Designing an antibody against a heme-binding protein 2-like target

The target is heme-binding protein 2-like from Amphimedon queenslandica: MKLIQTLGIASLLFTLISAASLKASDPPSFCHGLDCPVYKVTGKMGKYEIRSYEQSKWVGTVIRGDSFTQAGSQAFHMLFDYISGANSQNQKIPMAVPVATKVVPLDGSMYNFTVFFFVPFAFQANTPTPSDPKVFVQVLPALTAYVDSFSGFESNDDLKKHTEEMKAALTAAGVQYVHDFSFTAEYDSPFKIIDRHNEVWLVAA

The starting antibody Fv, with its heavy (HC) and light (LC) chains each numbered sequentially, is: VH: EVQLQQSGAELVRAGSSVKMSCKASGYTFTDFDMNWVKQRPGQGLEWIGYISTKSGKAKYNEKFKGKTTLTVDKSSSTAYMQLRSLTSEDSAVYFCARFRLQPGETGMDYWGQGTTLTVSS VL: DISMTQGTSSLSARLGDRVTISCRASQDVFYYLNWYQQKPDGTVSLLIYYASRLQSGVPSRFSGSGSGTDYSLTISTLEQEDIATYFCQQVYSAPLTFGGGTKLEIK

Backbone model:
């Protein structure tokens, strides 16, 4: 712990890039003017961005299945109901981005997909309790992630390709990451094809 | 106030081309994309495609590929649709419609008044 | 292509009646279903998006419901200004497709 903190501080000072290259106040354009998770870019590894995310609350639900797209569409309805008033305060909550999905592989081409909406800033401190017992509020702790950004996300195969390529790149570089799951992040509606922004996240270990 | 003002009615000969316009006002033009929709007399609505007002790239319904070209002029906040090799089947009212693409809110939220095209033999 | 079917092309009802217009998709559209109103003068307006969400400025007598392949638009209390043709549209997958329309008349 002490050595890691000292090296982290010294590495930041040594690189001279962390403070000068970061602008935390401007939201990314791919958030479309909506609230989105706060992060600092702490580096790059080839085409992959290294992000330090702040702790935040998300609202989520779990869908077991073999189709990312169908799981996402089913979960979106339950989460959209929550922000439309299906909560303890019958309150409409503004839509935020991304829709994040924690992808946990299971046996037989099956997955646990946990689909999350980011809770907008105004509701982070006091997040209304979901009315639907299948919907829950979860705290995502502060974390560092390796992020691949891309367009044209239309299938499980495209998702797998981007995820496996990043895993191979991190492994080849001797970088440690959590192997049990990955995240996807979608910032656009499923019909939007032009100027689409998608991400895969691998959490640093 | 959001408004989409379309160009006036057109009477054209079969085999020719026509280009119609859709001028947007009351919002930032590049924040929304633009759809085009065909309606033949006494019939339903048919989606032609949409164009990204930021990039100028278009997505077409396959039925209209080769028939139509969508373009935009960002400086005048105007979308255009060209129809070529006109036949009587192209006689219709053509609408432009603003495309809202936000997750959970996707829809054609404002429509122009329509441009009537009549193709004569 | 996802085809959209409105089983009734024309409907007559009295002022004050509750009116329901149905729409069926050839496959699940996961609530990506919109409703539009076209007035007799040709003016088109968005009424309902995401199956059940009321567009800003639309009277509360309009509501949408449904899931899977089967969706409905309801007018709780029919008014004179509701004379129009009503179209459903799926926005789940390109090409975006409309139902054939239901013309609503007051008798």
């Amino acid at each position: 712990m002490k050595l890691i903190q000292t090296l982290g501080i010294a590495s930041l000072l040594f690189t001279l890039i962390s403070a000068a290259s970061l602008k935390a106040s401007d939201p990314p354009s791919f958030c479309h003017g909506l609230d989105c998770p706060v992060y600092k870019v702490t580096g790059k590894m080839g085409k992959y961005e290294i992000r330090s995310y702040e702790q935040s609350k998300w609202v989520g639900t779990v869908i077991r299945g073999d189709s990312f797209t169908q799981a996402g569409s089913q979960a979106f309805h339950m989460l959209f109901d929550y922000i439309s008033g299906a909560n303890s305060q019958n309150q409409k909550i503004p839509m935020a981005v991304p829709v994040a999905t924690k992808v946990v592989p299971l046996d037989g081409s099956m997955y646990n997909f946990t689909v999350f909406f980011f809770v907008p800033f105004a509701f982070q401190a006091n997040t209304p309790t979901p009315s639907d017992p299948k919907v829950f509020v979860q705290v995502l702790p502060a974390l560092t992630a390796y992020v691949d950004s891309f367009s044209g996300f239309e299938s499980n195969d495209d998702l797998k390709k981007h995820t496996e390529e990043m895993k191979a790149a991190l492994t080849a570089a001797g970088v440690q990451y959590v192997h049990d799951f990955s995240f996807t992040a979608e910032y656009d509606s499923p019909f939007k094809i032009i100027d689409r922004h998608n991400e895969v996240w691998l959490v640093a270990a | 106030e959001v408004q989409l003002q379309q160009s006036g009615a057109e009477l054209v000969r079969a085999g020719s081309s026509v280009k119609m316009s859709c001028k947007a006002s009351g919002y930032t033009f590049t924040d929304f994309d633009m759809n085009w929709v065909k309606q033949r007399p006494g019939q339903g609505l048919e989606w032609i495609g949409y164009i990204s007002t930021k990039s100028g790239k278009a997505k077409y319904n396959e039925k209209f590929k080769g028939k139509t070209t969508l373009t935009v002029d960002k400086s005048s906040s105007t979308a255009y649709m060209q129809l070529r090799s006109l036949t009587s089947e192209d006689s219709a009212v053509y609408f432009c419609a603003r495309f809202r693409l936000q997750p959970g809110e996707t829809g054609m939220d404002y429509w122009g008044q329509g441009t009537t095209l009549t193709v004569s033999s | 292509d996802i085809s959209m079917t409105q089983g009734t092309s024309s409907l007559s009802a009295r002022l004050g009646d509750r009116v329901t217009i149905s729409c069926r998709a050839s496959q699940d559209v996961f609530y990506y279903l919109n409703w539009y109103q076209q007035k007799p003068d040709g003016t088109v307006s968005l009424l309902i998006y995401y199956a059940s969400r009321l567009q800003s400025g639309v009277p509360s007598r309009f509501s949408g419901s449904g899931s899977g392949t089967d969706y409905s638009l309801t007018i709780s209390t029919l008014e004179q200004e509701d004379i129009a043709t009503y179209f459903c549209q799926q926005v789940y997958s390109a090409p975006l497709t409309f139902g054939g329309g239901t013309k609503l008349e007051i008798k």

All structures and outcomes here are computational predictions, not laboratory measurements.

1. LC Arg53, in CDR-L2, rests against target Phe80 and forms a salt bridge with Asp81. How would you characterise the binding outcome of LC Arg53Asp? Result: Predicted binding is severely impaired. No reliable pose emerges, but the swap probably sets a negative charge beside Asp81, turning attraction into repulsion.

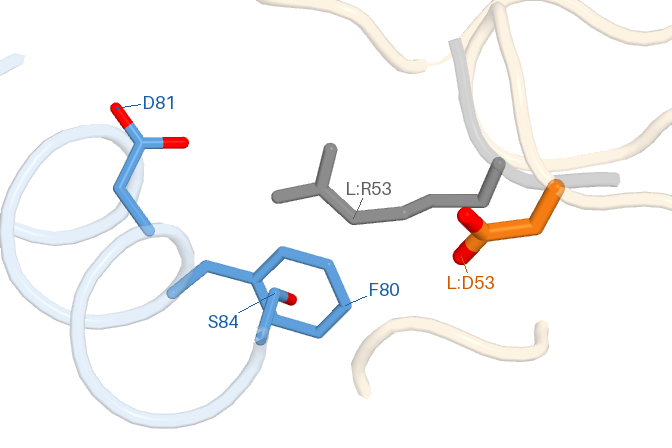
LC Arg53Asp is shown near target Phe80, Asp81 and Ser84, with the old side chain gray, the new one orange and the target's residues blue. The close-ups each come from a single predicted structure, whose polar contacts are dashed; the text counts only contacts that most of the models share.

2. In CDR-H2, HC Tyr50 lies against target Phe191 and Ile194, and HC Ser52 hydrogen-bonds to Asp195. True or false: HC Tyr50Gln/Ser52Asn would outperform the running best, the starting design. Result: False, it is predicted to fall far short. The complex cannot be modelled with confidence. Lost ring packing or crowding near Asp195 could contribute, but this variant cannot separate the swaps.

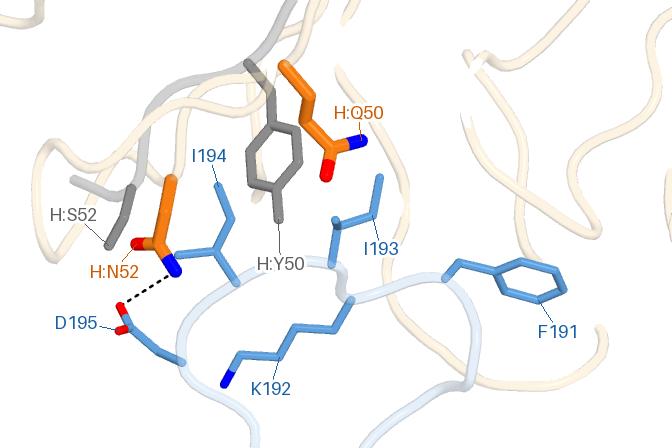
HC Tyr50Gln/Ser52Asn is shown with target residues Phe191 through Asp195.

3. LC Tyr31, in CDR-L1, leans on His77 in a target helix. Could LC Tyr31Gln boost affinity? Result: No, predicted affinity drops sharply, and the pose is uncertain. A flexible amide may be a poor substitute for a flat ring against histidine.

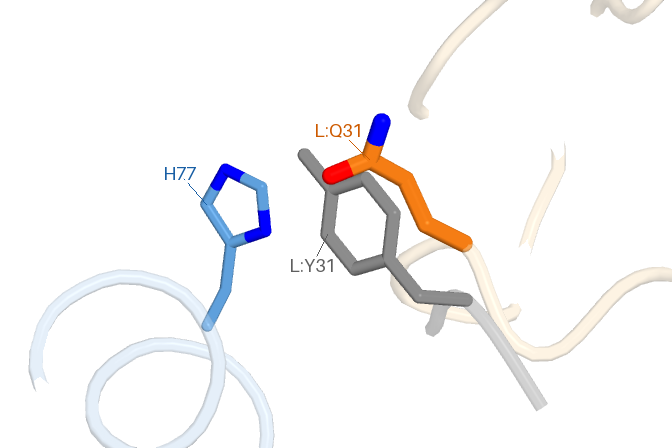
LC Tyr31Gln is shown with target His77.

4. LC Tyr50, in CDR-L2, contacts target Phe76 and Phe80, while LC Leu96, in CDR-L3, meets Phe191. Suppose LC Tyr50Val/Leu96Arg were introduced: what would happen to binding? Result: It is predicted to weaken greatly, with no dependable pose. Valine shortens the reach toward two aromatic rings, and arginine brings charge to a hydrophobic contact. Either or both could be responsible.

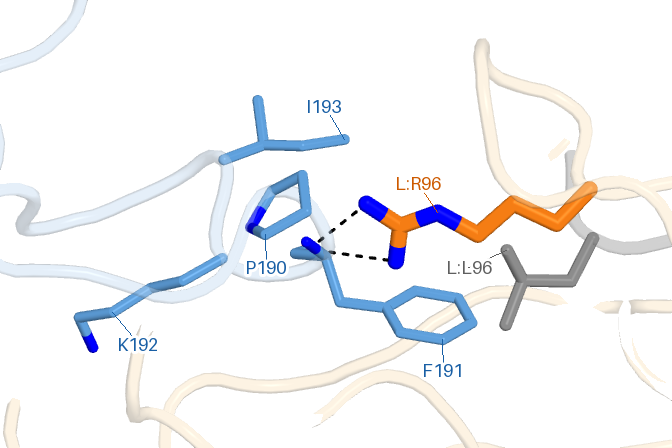
LC Leu96Arg is shown with target Pro190, Phe191, Lys192 and Ile193.

5. HC Ser55, in CDR-H2, only grazes target Ile194 and Asp195. What binding outcome would you expect from HC Ser55Arg? Result: Predicted binding is essentially unchanged, so the swap is not kept. The arginine packs against Asp195 and forms a salt bridge with it. That attraction may be offset by the cost of shedding water and ordering a long side chain.

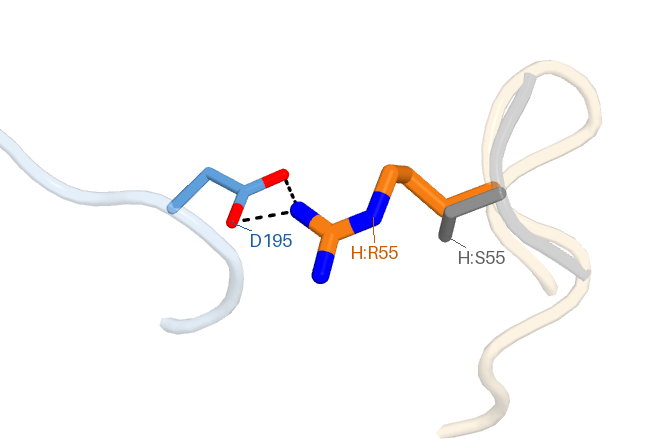
HC Ser55Arg is shown near target Asp195, with the old binder laid onto the new pose.

6. HC Ser55 sits lightly against target Ile194 and Asp195, and LC Tyr50 against Phe76 and Phe80. True or false: HC Ser55Phe/LC Tyr50Phe would beat the running best. Result: False, it is predicted to do much worse, and no trustworthy pose is found. A rigid, greasy ring may fit poorly beside Asp195, but the tyrosine's hydroxyl disappears too, leaving the cause open.

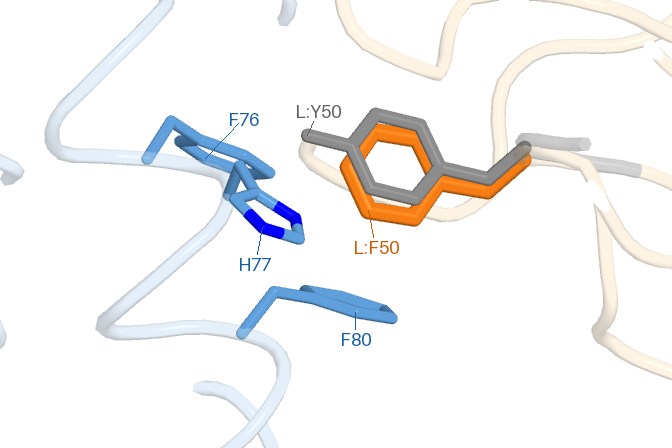
LC Tyr50Phe is shown with target Phe76, His77 and Phe80.

7. HC Arg100, in CDR-H3, makes no lasting contact with the target. Could HC Arg100Gly raise affinity? Result: Yes, predicted binding improves, and this becomes the running best. The glycine merely brushes target Ser189, but its surroundings shift. HC Asp33 gains a salt bridge with Lys192, and HC Leu101 reaches His32 and now hydrogen-bonds to Ser189 backbone to backbone. HC Pro103 loses its packing with Ser189, and LC Ala94 with Phe191. Removing a bulky, charged side chain may let the loop settle better and free HC Asp33 to pair with the target.

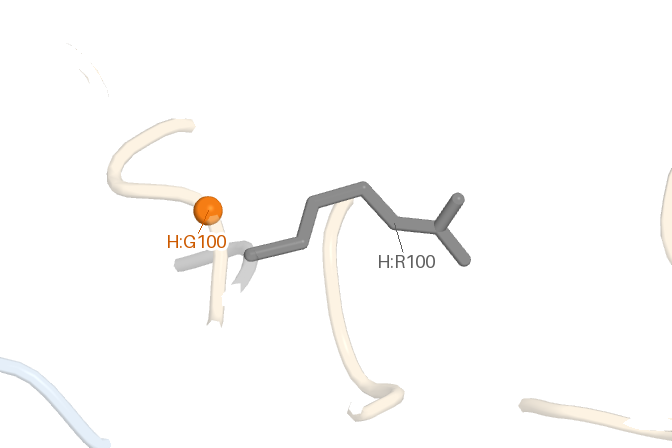
HC Arg100Gly is shown, with no target residue close enough to be drawn.

8. In the new running best, HC Glu105 in CDR-H3 hydrogen-bonds through its backbone to target Ser189. LC Arg53 pairs with Asp81 and hydrogen-bonds to Ser84. What would happen with HC Glu105Phe/LC Arg53Asn? Result: Predicted binding changes little, and neither swap is kept. The phenylalanine hardly touches Ser189, while the asparagine meets Phe80 and retains a hydrogen bond to Ser84. The Asp81 salt bridge seems dispensable here, although the swaps could be offsetting each other.

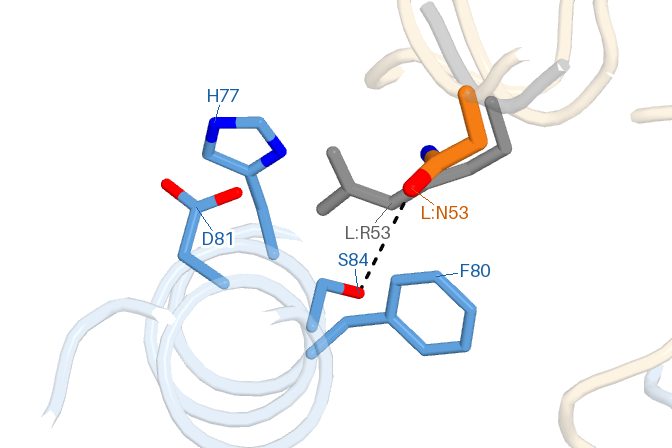
LC Arg53Asn is shown with target His77, Phe80, Asp81 and Ser84.

9. LC Tyr50 now contacts target Phe76, His77 and Phe80 and hydrogen-bonds to the His77 backbone. How would you characterise LC Tyr50Phe alone? Result: Predicted binding is about the same, and tyrosine stays. The ring still meets Phe76 and His77, though the hydrogen bond and Phe80 contact go. The ring therefore seems to matter more than the hydroxyl. This casts suspicion on HC Ser55Phe in variant 6, though that variant also lacked HC Gly100.

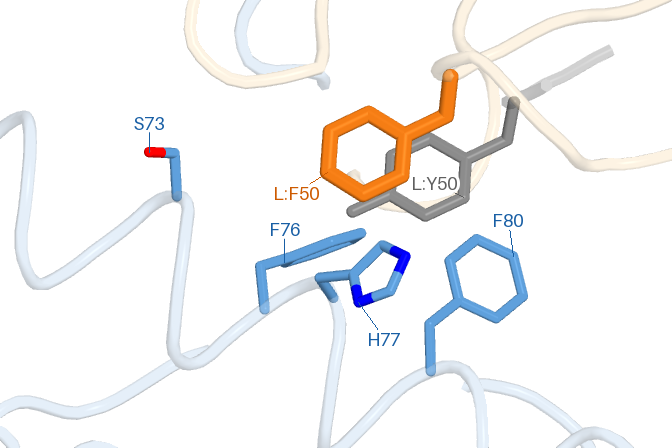
LC Tyr50Phe is shown with target Ser73, Phe76, His77 and Phe80.

10. HC Tyr50 now packs against target Ile194 and hydrogen-bonds to the backbone of Ile193 and Ile194. True or false: HC Tyr50Gln alone would outperform the running best. Result: False, the two are predicted roughly to tie, so tyrosine remains. Glutamine keeps the Ile193 hydrogen bond and touches both isoleucines. HC Trp47 gains contact with Ile193 and HC Ser52 with Ile194, while LC Tyr31 loses His77. Glutamine can apparently fill this role, so the loss in variant 2 may reflect HC Ser52Asn, the pairing or the earlier background.

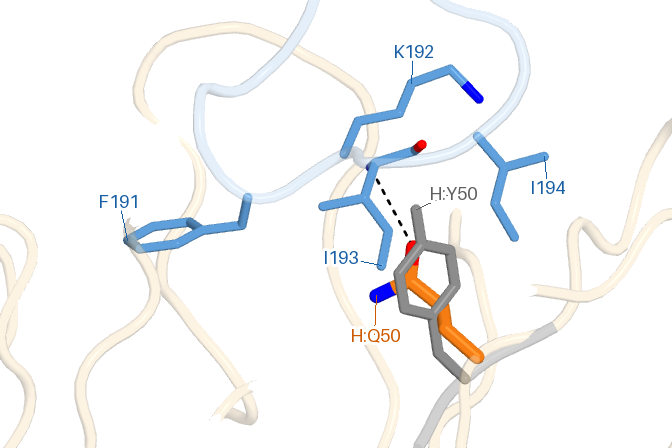
HC Tyr50Gln is shown with target Phe191, Lys192, Ile193 and Ile194.

11. HC Gln102, in CDR-H3, lies against target His32 and Leu34 and hydrogen-bonds to the His32 backbone. Could HC Gln102Leu strengthen binding? Result: No, predicted binding stays level, and the swap is dropped. Leucine keeps both packing contacts but cannot make the hydrogen bond. Its hydrophobic surface may make up the difference.

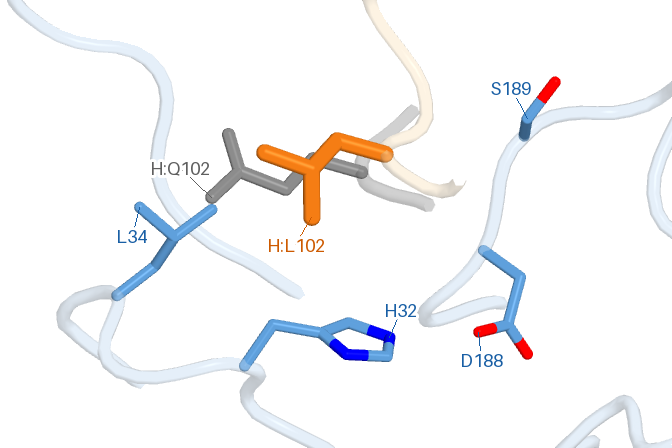
HC Gln102Leu is shown with target His32, Leu34, Asp188 and Ser189.

12. HC Gly104, in CDR-H3, skims target Phe76, Phe80 and Met95, and LC Tyr32, in CDR-L1, rests on Pro190. Suppose HC Gly104Pro/LC Tyr32Phe were introduced: how would binding respond? Result: It is predicted to weaken. The proline meets Phe80, the phenylalanine touches Ser73, Pro190 and Phe191, and HC Ser52 gains Ile194. However, HC Lys57 loses Ile194, HC Leu101 loses His32 and HC Pro103 loses Tyr187. Proline may constrain CDR-H3 unfavorably, though the effect of the missing hydroxyl cannot be separated out.

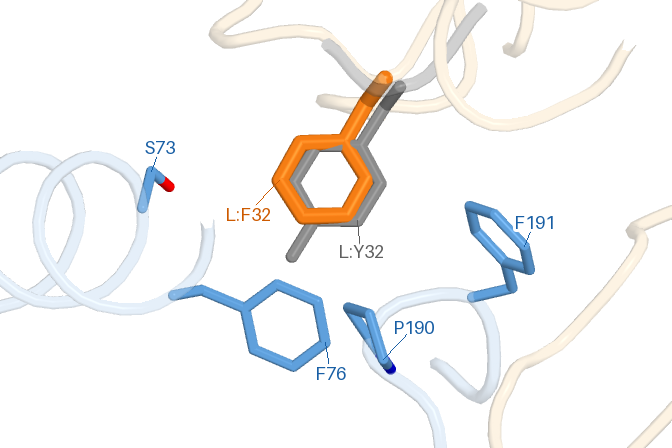
LC Tyr32Phe is shown with target Ser73, Phe76, Pro190 and Phe191.

13. HC Gln102 still packs against target His32 and Leu34, with its hydrogen bond to the His32 backbone. What outcome would you expect from HC Gln102Ile? Result: Predicted binding improves, making this the running best. Isoleucine touches the same two residues as leucine did, so the contacts do not explain the gain. Its branching close to the backbone may favor a useful loop shape.

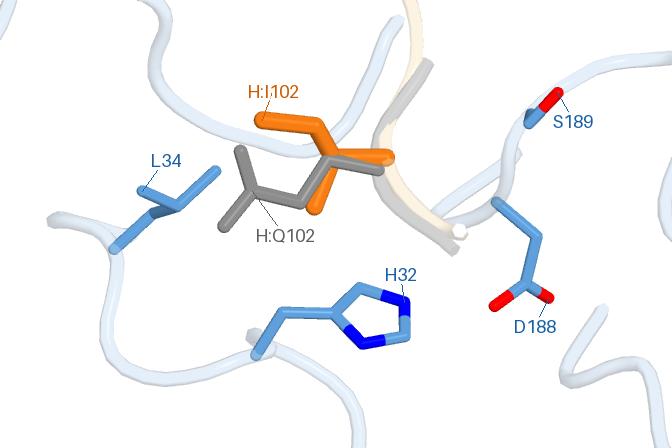
HC Gln102Ile is shown with target His32, Leu34, Asp188 and Ser189.

14. HC Ile102 lies against target His32 and Leu34, while LC Arg53 contacts Phe80 and pairs with Asp81. True or false: HC Ile102Arg/LC Arg53Asn would outperform the running best. Result: True, it is predicted to bind better, and both swaps are kept. The new arginine preserves the packing and restores the hydrogen bond to the His32 backbone. The asparagine only brushes Phe80 and Ser84. Arginine's long stem and polar tip may suit this loop, but neither swap is tested alone, so neither can take the credit.

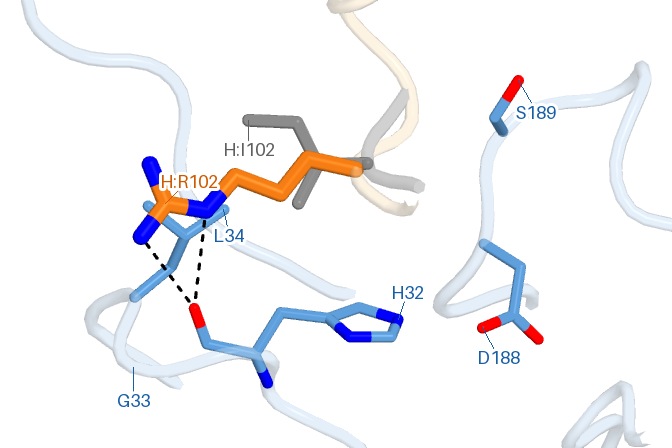
HC Ile102Arg is shown with target His32, Gly33, Leu34, Asp188 and Ser189.

The best design overall carries HC Arg100Gly/Gln102Arg and LC Arg53Asn. It has a confidently modelled interface and is predicted to bind far better than the start.

Its sequence is: VH: EVQLQQSGAELVRAGSSVKMSCKASGYTFTDFDMNWVKQRPGQGLEWIGYISTKSGKAKYNEKFKGKTTLTVDKSSSTAYMQLRSLTSEDSAVYFCARFGLRPGETGMDYWGQGTTLTVSS VL: DISMTQGTSSLSARLGDRVTISCRASQDVFYYLNWYQQKPDGTVSLLIYYASNLQSGVPSRFSGSGSGTDYSLTISTLEQEDIATYFCQQVYSAPLTFGGGTKLEIK

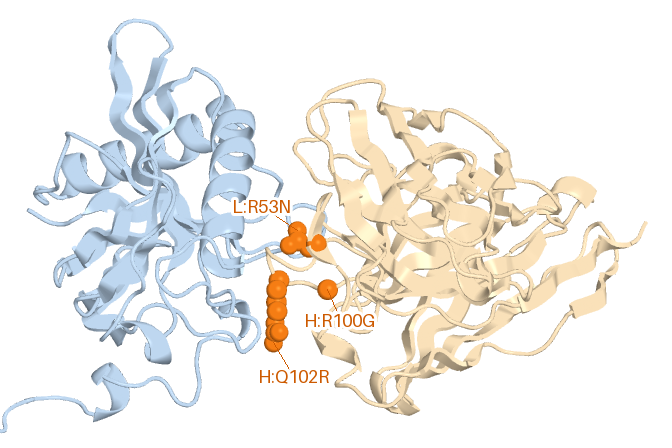
The whole final complex is shown with the target pale blue, the binder pale orange and the side chains that differ from the start as orange spheres.

The predictions favor a binder that surrounds the target's Tyr187 to Asp195 loop. HC Trp47, Tyr50 and Phe99 and LC Leu96 give Phe191 hydrophobic partners, and LC Tyr32 covers Pro190. Charged and polar partners complete the fit: HC Asp33 for Lys192, and HC Ser52, Ser55 and Lys57 for Asp195. On the neighboring target helix, the predictions favor aromatic rings at LC 30, 31 and 50, facing Gln70, Ser73, Phe76, His77 and Phe80.

In CDR-H3, they favor glycine at HC 100, with HC Leu101 bonding to the Ser189 backbone and HC Pro103 nestled among target residues including Phe76, Met95 and Tyr187. HC 102 needs to pack against His32 and Leu34, as isoleucine and arginine both do.

The predictions argue against aspartate at LC 53, beside Asp81, and glutamine at LC 31. Arginine at LC 96, valine at LC 50, asparagine at HC 52, phenylalanine at HC 55 and proline at HC 104 also warrant caution, though each appears only in a paired swap. An extra salt bridge or more contacts need not improve predicted binding.